The surface that this nanobody covered on its target, a MarR family transcriptional regulator from Streptomyces, was mostly helical, with contributions from strands and loops. It mixed aromatic and aliphatic side chains with several acidic ones. All complexes described here were modeled, and the binding outcomes were predicted from them rather than measured.

Target sequence: MTLNADEHALLRLIAQSPEPVAASDFFHTIRPANFERSAAEEDPRRVAWQEKQFGLYKAMIDLHDAGLIRIVHPANGERPDLMEATEAGHAALN

Starting nanobody: EVQLLESGGGEVQPGGSLRLSCAASGFTLKYYAMSWYRQAPGKQREWVSTIGIFGFTKYAESVKGRFTISRDNAKNTLYLQMSSLRAEDTAVYYCATDQRYLGGNSYSIDKLYWGQGTLVTVKP

Modelled complex:
């Protein structure tokens, strides 16, 4: 499976982490907001950013389904799933 | 078009069981946390249960131990298995996408999808 840019960026950041990490911690790093916090919910920049954030969420799911990341500590109502790259995930980055 | 279509409602005796289904079309279910809600006549809609994308489940206290949420991503379908039904479970049941995320990290989804509802009646 060929990784798209978001999948590759997310996998790299997860793989570089020394401890299991929430993939969502990297979403703003990969796709930062470019609108004011006071912007309306229907503001085009806010909406476009939300679609990019959902795209990163889909990338996380697709990486997991492909066996490139795995859940180490399942979500518990206070924190999200904490994840790490698999051997296949590390290999996909080479 | 995006749709969520509930089915499986009906009349049942107290202590009985029903399985509700929610068929999704126009979008891929596996990318969403999914929830069941219910609304009894004259009452506000209340949350019943949530299933996360990786299988985490959570239940309202009033249904814990009696209801089981599940999904089959290959069939693009969400389920609610209800057992030991009581009169207070009588309601219209709705499935919905849920933007609620577990823990302190969240992301926004710009659209919530809701079903049309299926009526469950538990006879006296």

Numbering is sequential along each chain rather than by an antibody scheme. In the starting design, the binder's CDR1 lay along the target's helix from F54 to D65, CDR2 reached from that helix to I71, A75 and M83, and CDR3 touched the target's F54 and P80. Both chains had a phenylalanine numbered 54.

## Variant 1: F56R

The binder's F56, in CDR2, rested against the target's A75. With arginine there, the nanobody was predicted to bind more weakly, and the starting design remained the running best. No reliable pose emerged to explain the loss.

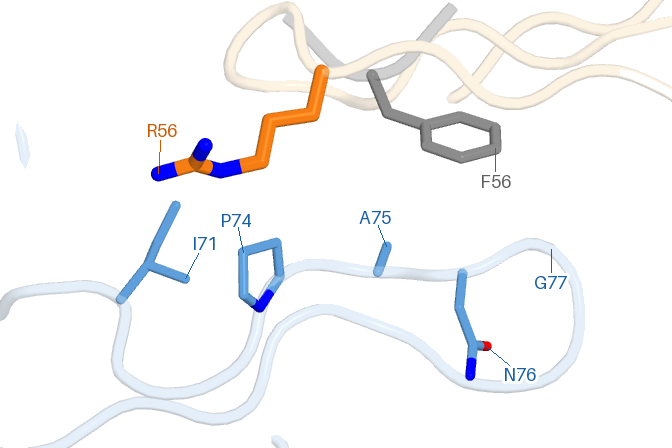
F56R near the target's P74 and A75, with the old side chain gray, the new one orange and target residues blue. Here and below, any dashes link polar atoms that lie close in one sampled model; the text counts only contacts that most of the models share.

## Variant 2: Y101V and Y107F

Two CDR3 tyrosines were replaced: Y101, which lay against the target's P80, and Y107, which grazed its F27. Predicted binding hardly changed, and neither mutation was kept. In a shifted pose, V101 had no steady partner, F107 met the target's H28, R37 and W49, and the binder's G103 backbone hydrogen-bonded to target Y57. Gains and losses may have canceled.

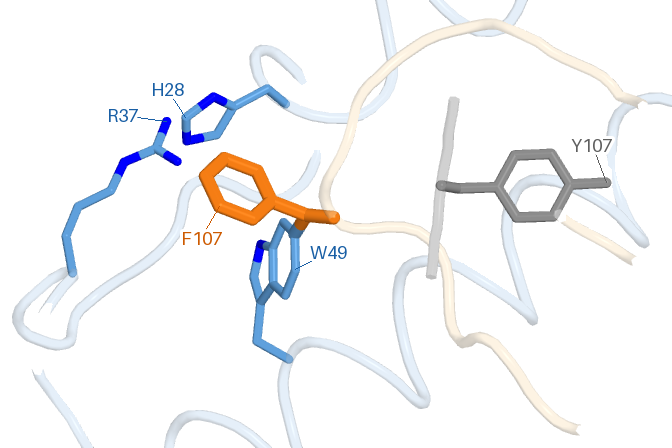
Y107F beside the target's H28, R37 and W49, with the old binder overlaid on the new pose.

## Variant 3: I53V and N105Y

In CDR2, I53 touched the target's Y57 and I61, while N105 in CDR3 only brushed its S24 and D25. The double mutant was predicted to bind more tightly and became the running best. V53 kept the same partners, and Y105 settled against target S24. The ring plausibly buried more surface, although the two mutations' effects were not separated.

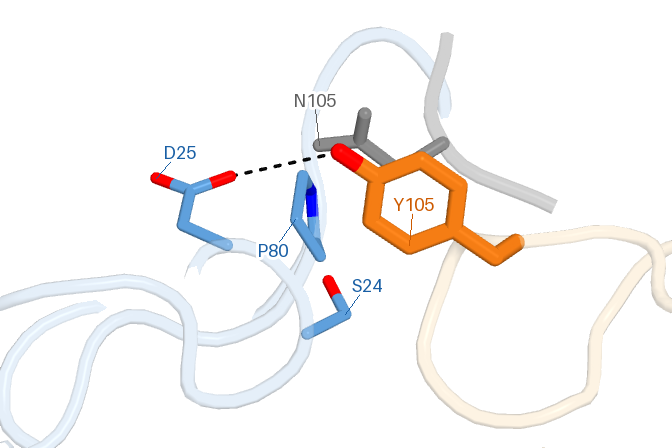
N105Y near the target's S24 and D25, with the old binder overlaid on the new pose.

## Variant 4: F54H and F56L

Both CDR2 phenylalanines changed. The binder's F54 had nestled among the target's M60, I61, H64, I71 and M83, and F56 against its A75. Much weaker binding was predicted, with no dependable pose. Polar histidine probably suited that greasy patch poorly, though the leucine may have contributed.

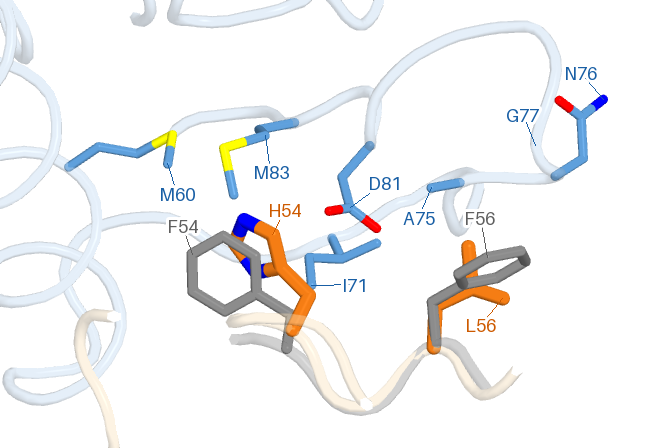
F54H and F56L placed on the earlier pose, near the target's M60, I71, A75 and M83.

## Variant 5: Y31D

Aspartate replaced CDR1's Y31, which lay across the target's K58, I61 and D62 and hydrogen-bonded to D62. This variant was predicted to bind far more weakly and could not be placed with confidence. It likely lost the ring's packing while bringing a negative charge beside an acidic residue.

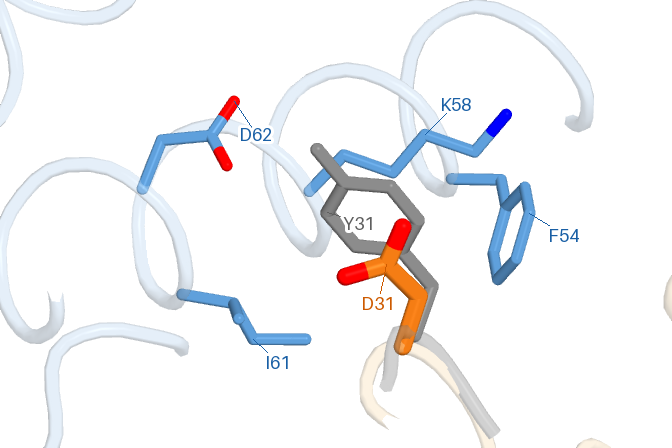
Y31D placed on the earlier pose, near the target's K58, I61 and D62.

## Variant 6: L102I

CDR3's L102, which leaned on the target's Y57, became isoleucine. The prediction was about level, so leucine stayed. The pose moved, I102 met the target's F54, and the binder's Y107 left target F27. One hydrophobic arrangement apparently served as well as the other.

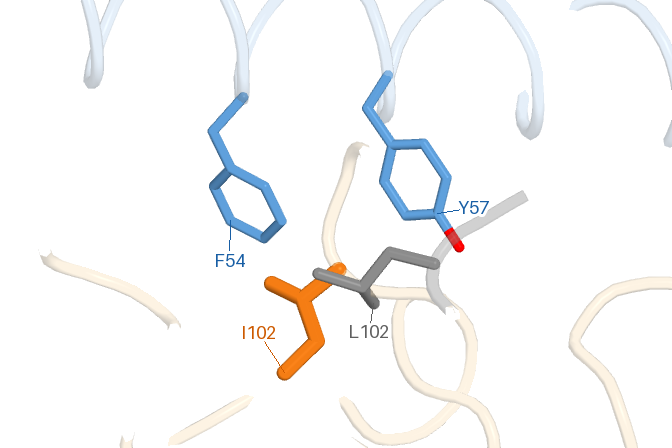
L102I beside the target's F54 and Y57.

## Variant 7: Y105S

The binder's Y105, resting on target S24, was shortened to serine. Predicted binding fell sharply, and the pose became uncertain. A small hydroxyl-bearing side chain seemed a poor substitute for the tyrosine's broad ring.

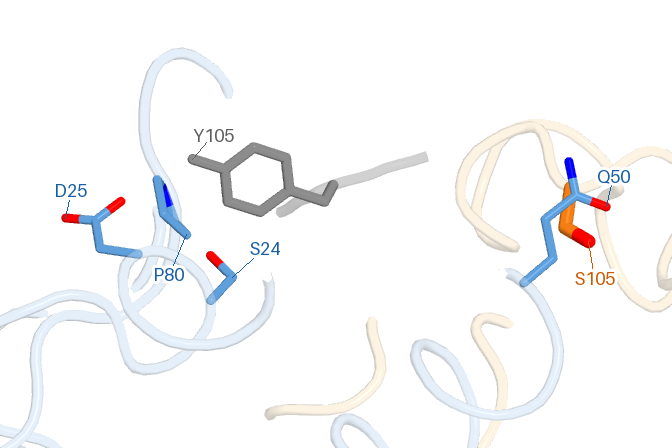
Y105S placed on the earlier pose, near the target's S24, D25 and Q50.

## Variant 8: Y32D

In CDR1, Y32 sat against the target's F54. Aspartate in its place gave a nanobody predicted to bind much more weakly, without a convincing pose. A carboxylate is costly to strip of water and probably made a poor neighbor for the phenyl ring.

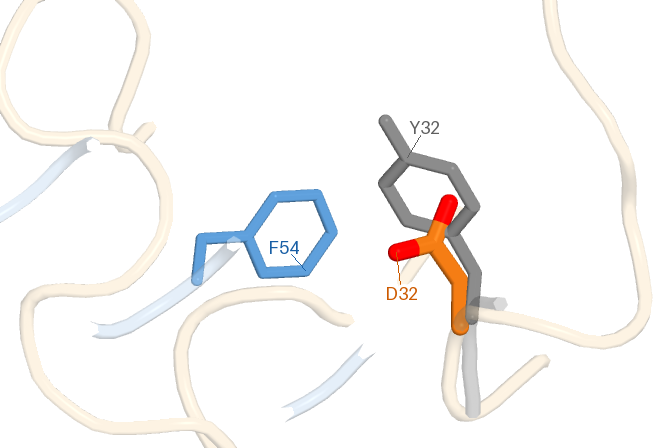
Y32D placed on the earlier pose, beside the target's F54.

## Variant 9: V53W

Tryptophan replaced the binder's V53, which touched the target's Y57 and I61. The predicted loss of binding was large, and no trustworthy pose was found. Since isoleucine and valine had both fitted, the indole was probably too bulky.

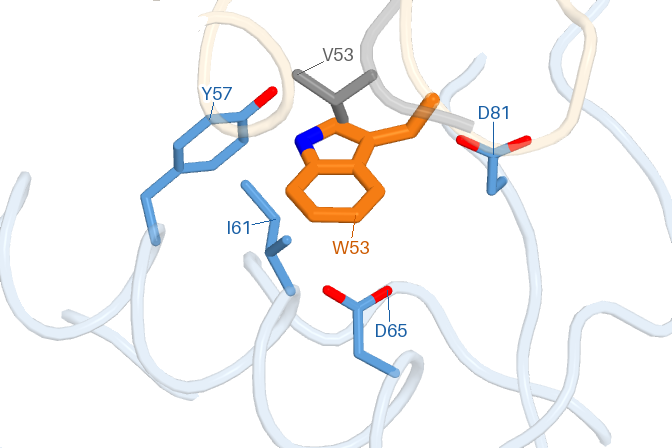
V53W placed on the earlier pose, near the target's Y57 and I61.

## Variant 10: F54E

The binder's F54 was changed alone, putting glutamate where the ring had met the target's M60, I61, H64, I71 and M83. The variant was predicted to bind far more weakly. Its pose was unresolved, but a negative charge would likely be unwelcome in a mostly nonpolar patch near target D81.

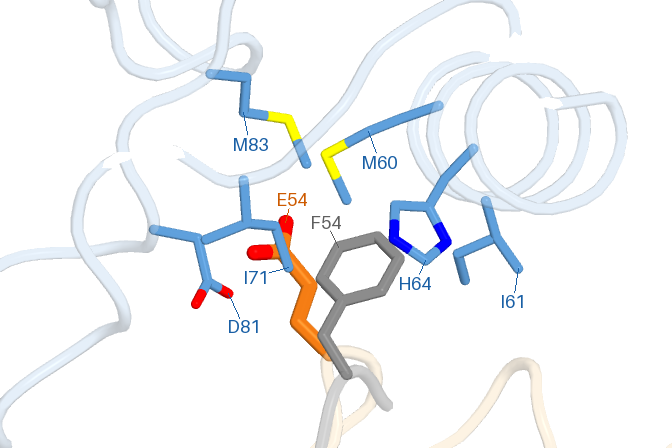
F54E placed on the earlier pose, among the target's M60, I71, D81 and M83.

## Variant 11: Y31W

A larger aromatic residue replaced the binder's Y31, which contacted the target's K58, I61 and D62. Binding was predicted to be far weaker, with no reliable pose. Taken with Y31D, this suggested that the site needed tyrosine's particular shape, its hydrogen bond to D62, or both.

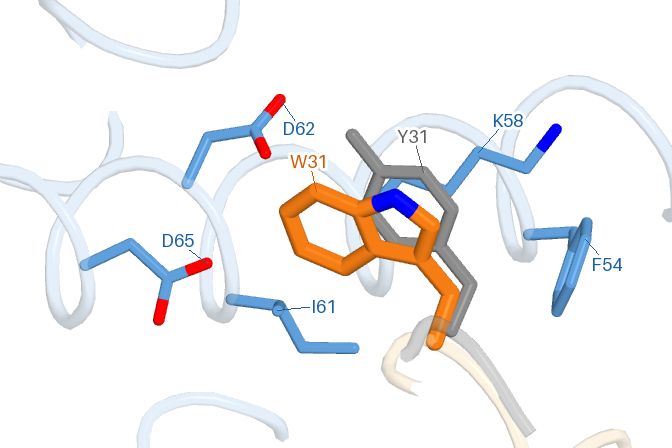
Y31W placed on the earlier pose, near the target's K58, I61 and D62.

## Variant 12: K30D

This mutation reversed the charge of CDR1's K30, which formed salt bridges with the target's D62 and D65. Predicted affinity dropped steeply, and the nanobody had no well-defined placement. Attraction to the acidic pair had presumably turned into repulsion.

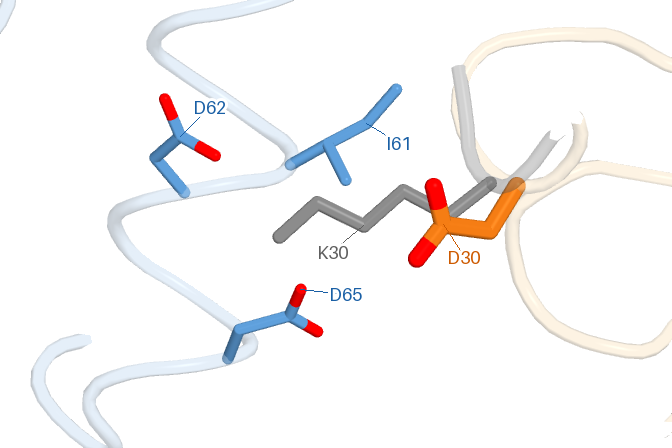
K30D placed on the earlier pose, near the target's D62 and D65.

## Variant 13: Y32R and F56Y

The binder's Y32 and F56, touching the target's F54 and A75 respectively, changed together. The result was predicted to bind more weakly. In a shifted pose, R32 only skimmed target F54, and Y56 had no stable contact. The binder's Y31 and F54 lost their packing with target D62 and M83 respectively, while its Y107 moved from target F27 to F35. Looser packing may explain the decline, but neither mutation could be singled out.

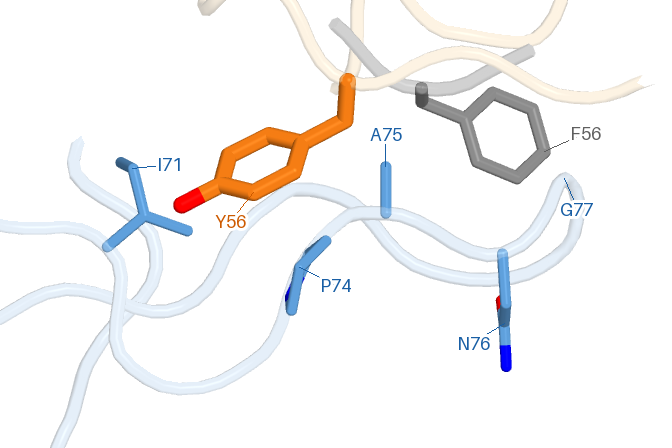
F56Y near the target's I71, P74 and A75.

## Variant 14: L102W

The binder's L102, against target Y57, was enlarged to tryptophan. Predicted binding stayed much the same, and the running best was unchanged. The pose adjusted, leaving W102 in only glancing contact with Y57. This position seemed tolerant of different hydrophobic shapes.

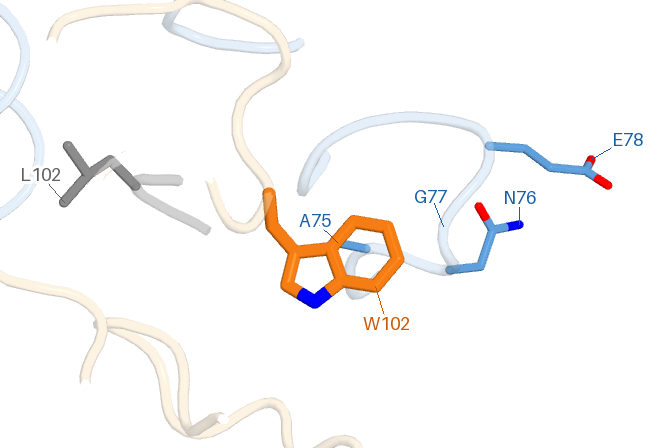
L102W near the target's A75 through E78, with the old binder overlaid on the new pose.

## Variant 15: Y101W

In the running best, Y101 made only slight contact with the target's Y57. Tryptophan was predicted to make no appreciable difference and was not carried forward. W101 found no lasting partner, consistent with a peripheral position.

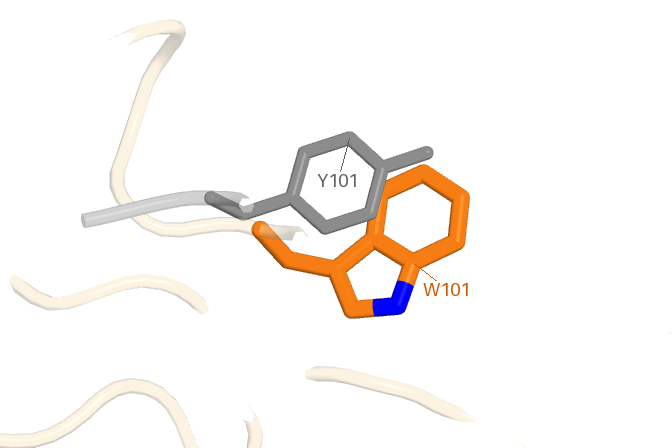
Y101W, with no target residue close enough to draw.

## Variant 16: D110I

Isoleucine replaced CDR3's D110, which had no consistent contact with the target. Predicted to bind more tightly, this variant became the running best. I110 lay against the target's F54 and Y57, and neighboring I109 reached target Q53. Meanwhile, the binder's V53 and L102 lost touch with target Y57, and its Y107 with target F27. Covering aromatic surface with a nonpolar side chain in place of a charge probably outweighed those losses.

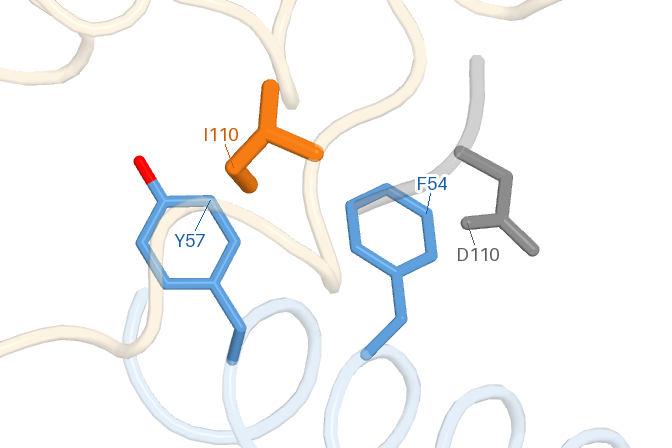
D110I beside the target's F54 and Y57, with the old binder overlaid on the new pose.

## Variant 17: F54R

The binder's F54, still among the target's M60, I61, H64, I71 and M83, became arginine. The nanobody was predicted to bind far more weakly. R54 retained target H64 and I71 and formed a salt bridge with D81, whose backbone also hydrogen-bonded to that of the binder's G103. These polar gains apparently could not repay the lost packing against M60, I61 and M83.

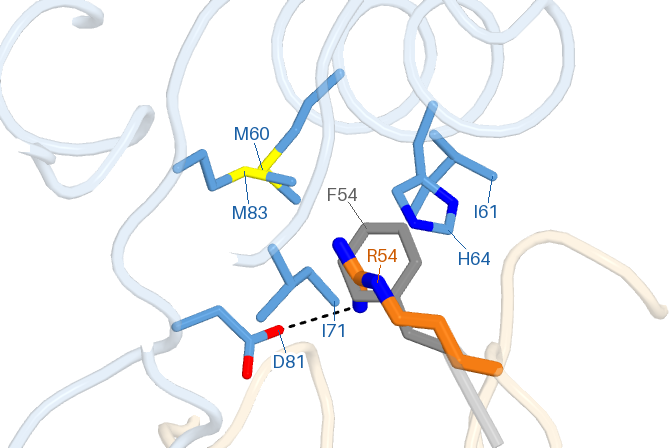
F54R among the target's M60, I61, H64, I71, D81 and M83.

## Variant 18: F56R

Arginine was tried again at the binder's F56, which by now had no steady target contact. Tighter binding was predicted, making this the running best. R56 formed a salt bridge with the target's D81. The binder's L102 regained target Y57 and its S108 hydrogen-bonded to target Q50, while its I109 left target Q53. Unlike in variant 1, arginine displaced no packing against A75, which may explain the opposite outcome.

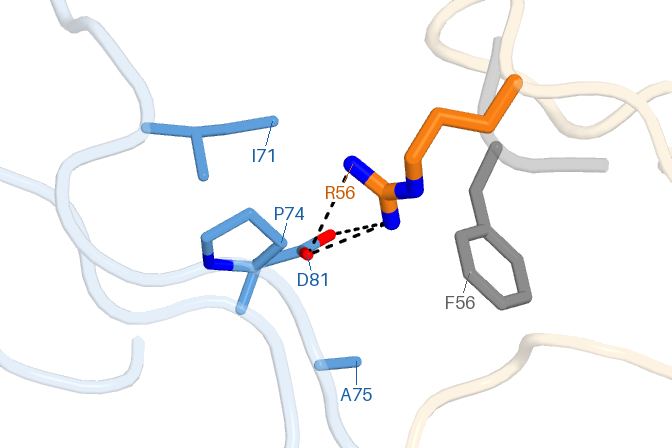
F56R near the target's I71, P74, A75 and D81.

## The overall best design

The best design carried I53V, F56R, N105Y and D110I. It was predicted to bind far more tightly than the start, with moderate confidence in the modeled interface.

Final sequence: EVQLLESGGGEVQPGGSLRLSCAASGFTLKYYAMSWYRQAPGKQREWVSTIGVFGRTKYAESVKGRFTISRDNAKNTLYLQMSSLRAEDTAVYYCATDQRYLGGYSYSIIKLYWGQGTLVTVKP

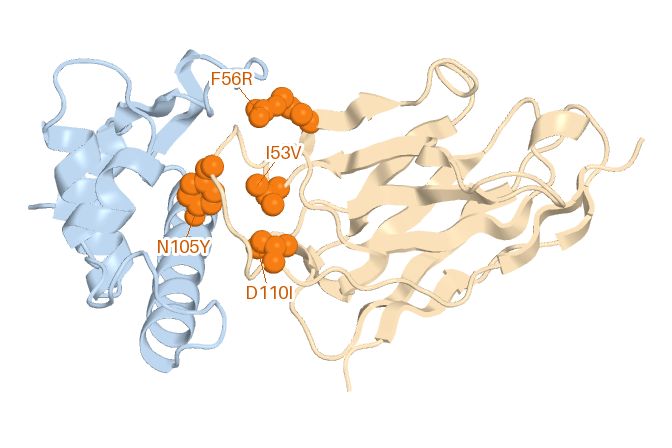
The whole final complex, with the target pale blue, the binder pale orange and side chains that differ from the start as orange spheres.

## What this target wants

In the binder's CDR1, the predictions favored a positive K30 beside the target's D62 and D65, tyrosine at 31 against its K58, I61 and D62, and an aromatic Y32 on its F54. In CDR2, they favored a compact aliphatic residue at 53 and phenylalanine at 54, in the target's patch around M60, I71 and M83. Arginine at 56, reaching target D81, helped only with the other retained mutations present.

In CDR3, they favored tyrosine at 105, finally touching the target's S24, F27 and Y57, and a nonpolar residue at 110, joining I109 on the target's F54. Binder positions 101 and 102 were permissive. The changes to avoid, by these predictions, were acidic residues at 30 through 32, tryptophan at 31 or 53, serine at 105, and either charge at 54, even one that gained a salt bridge.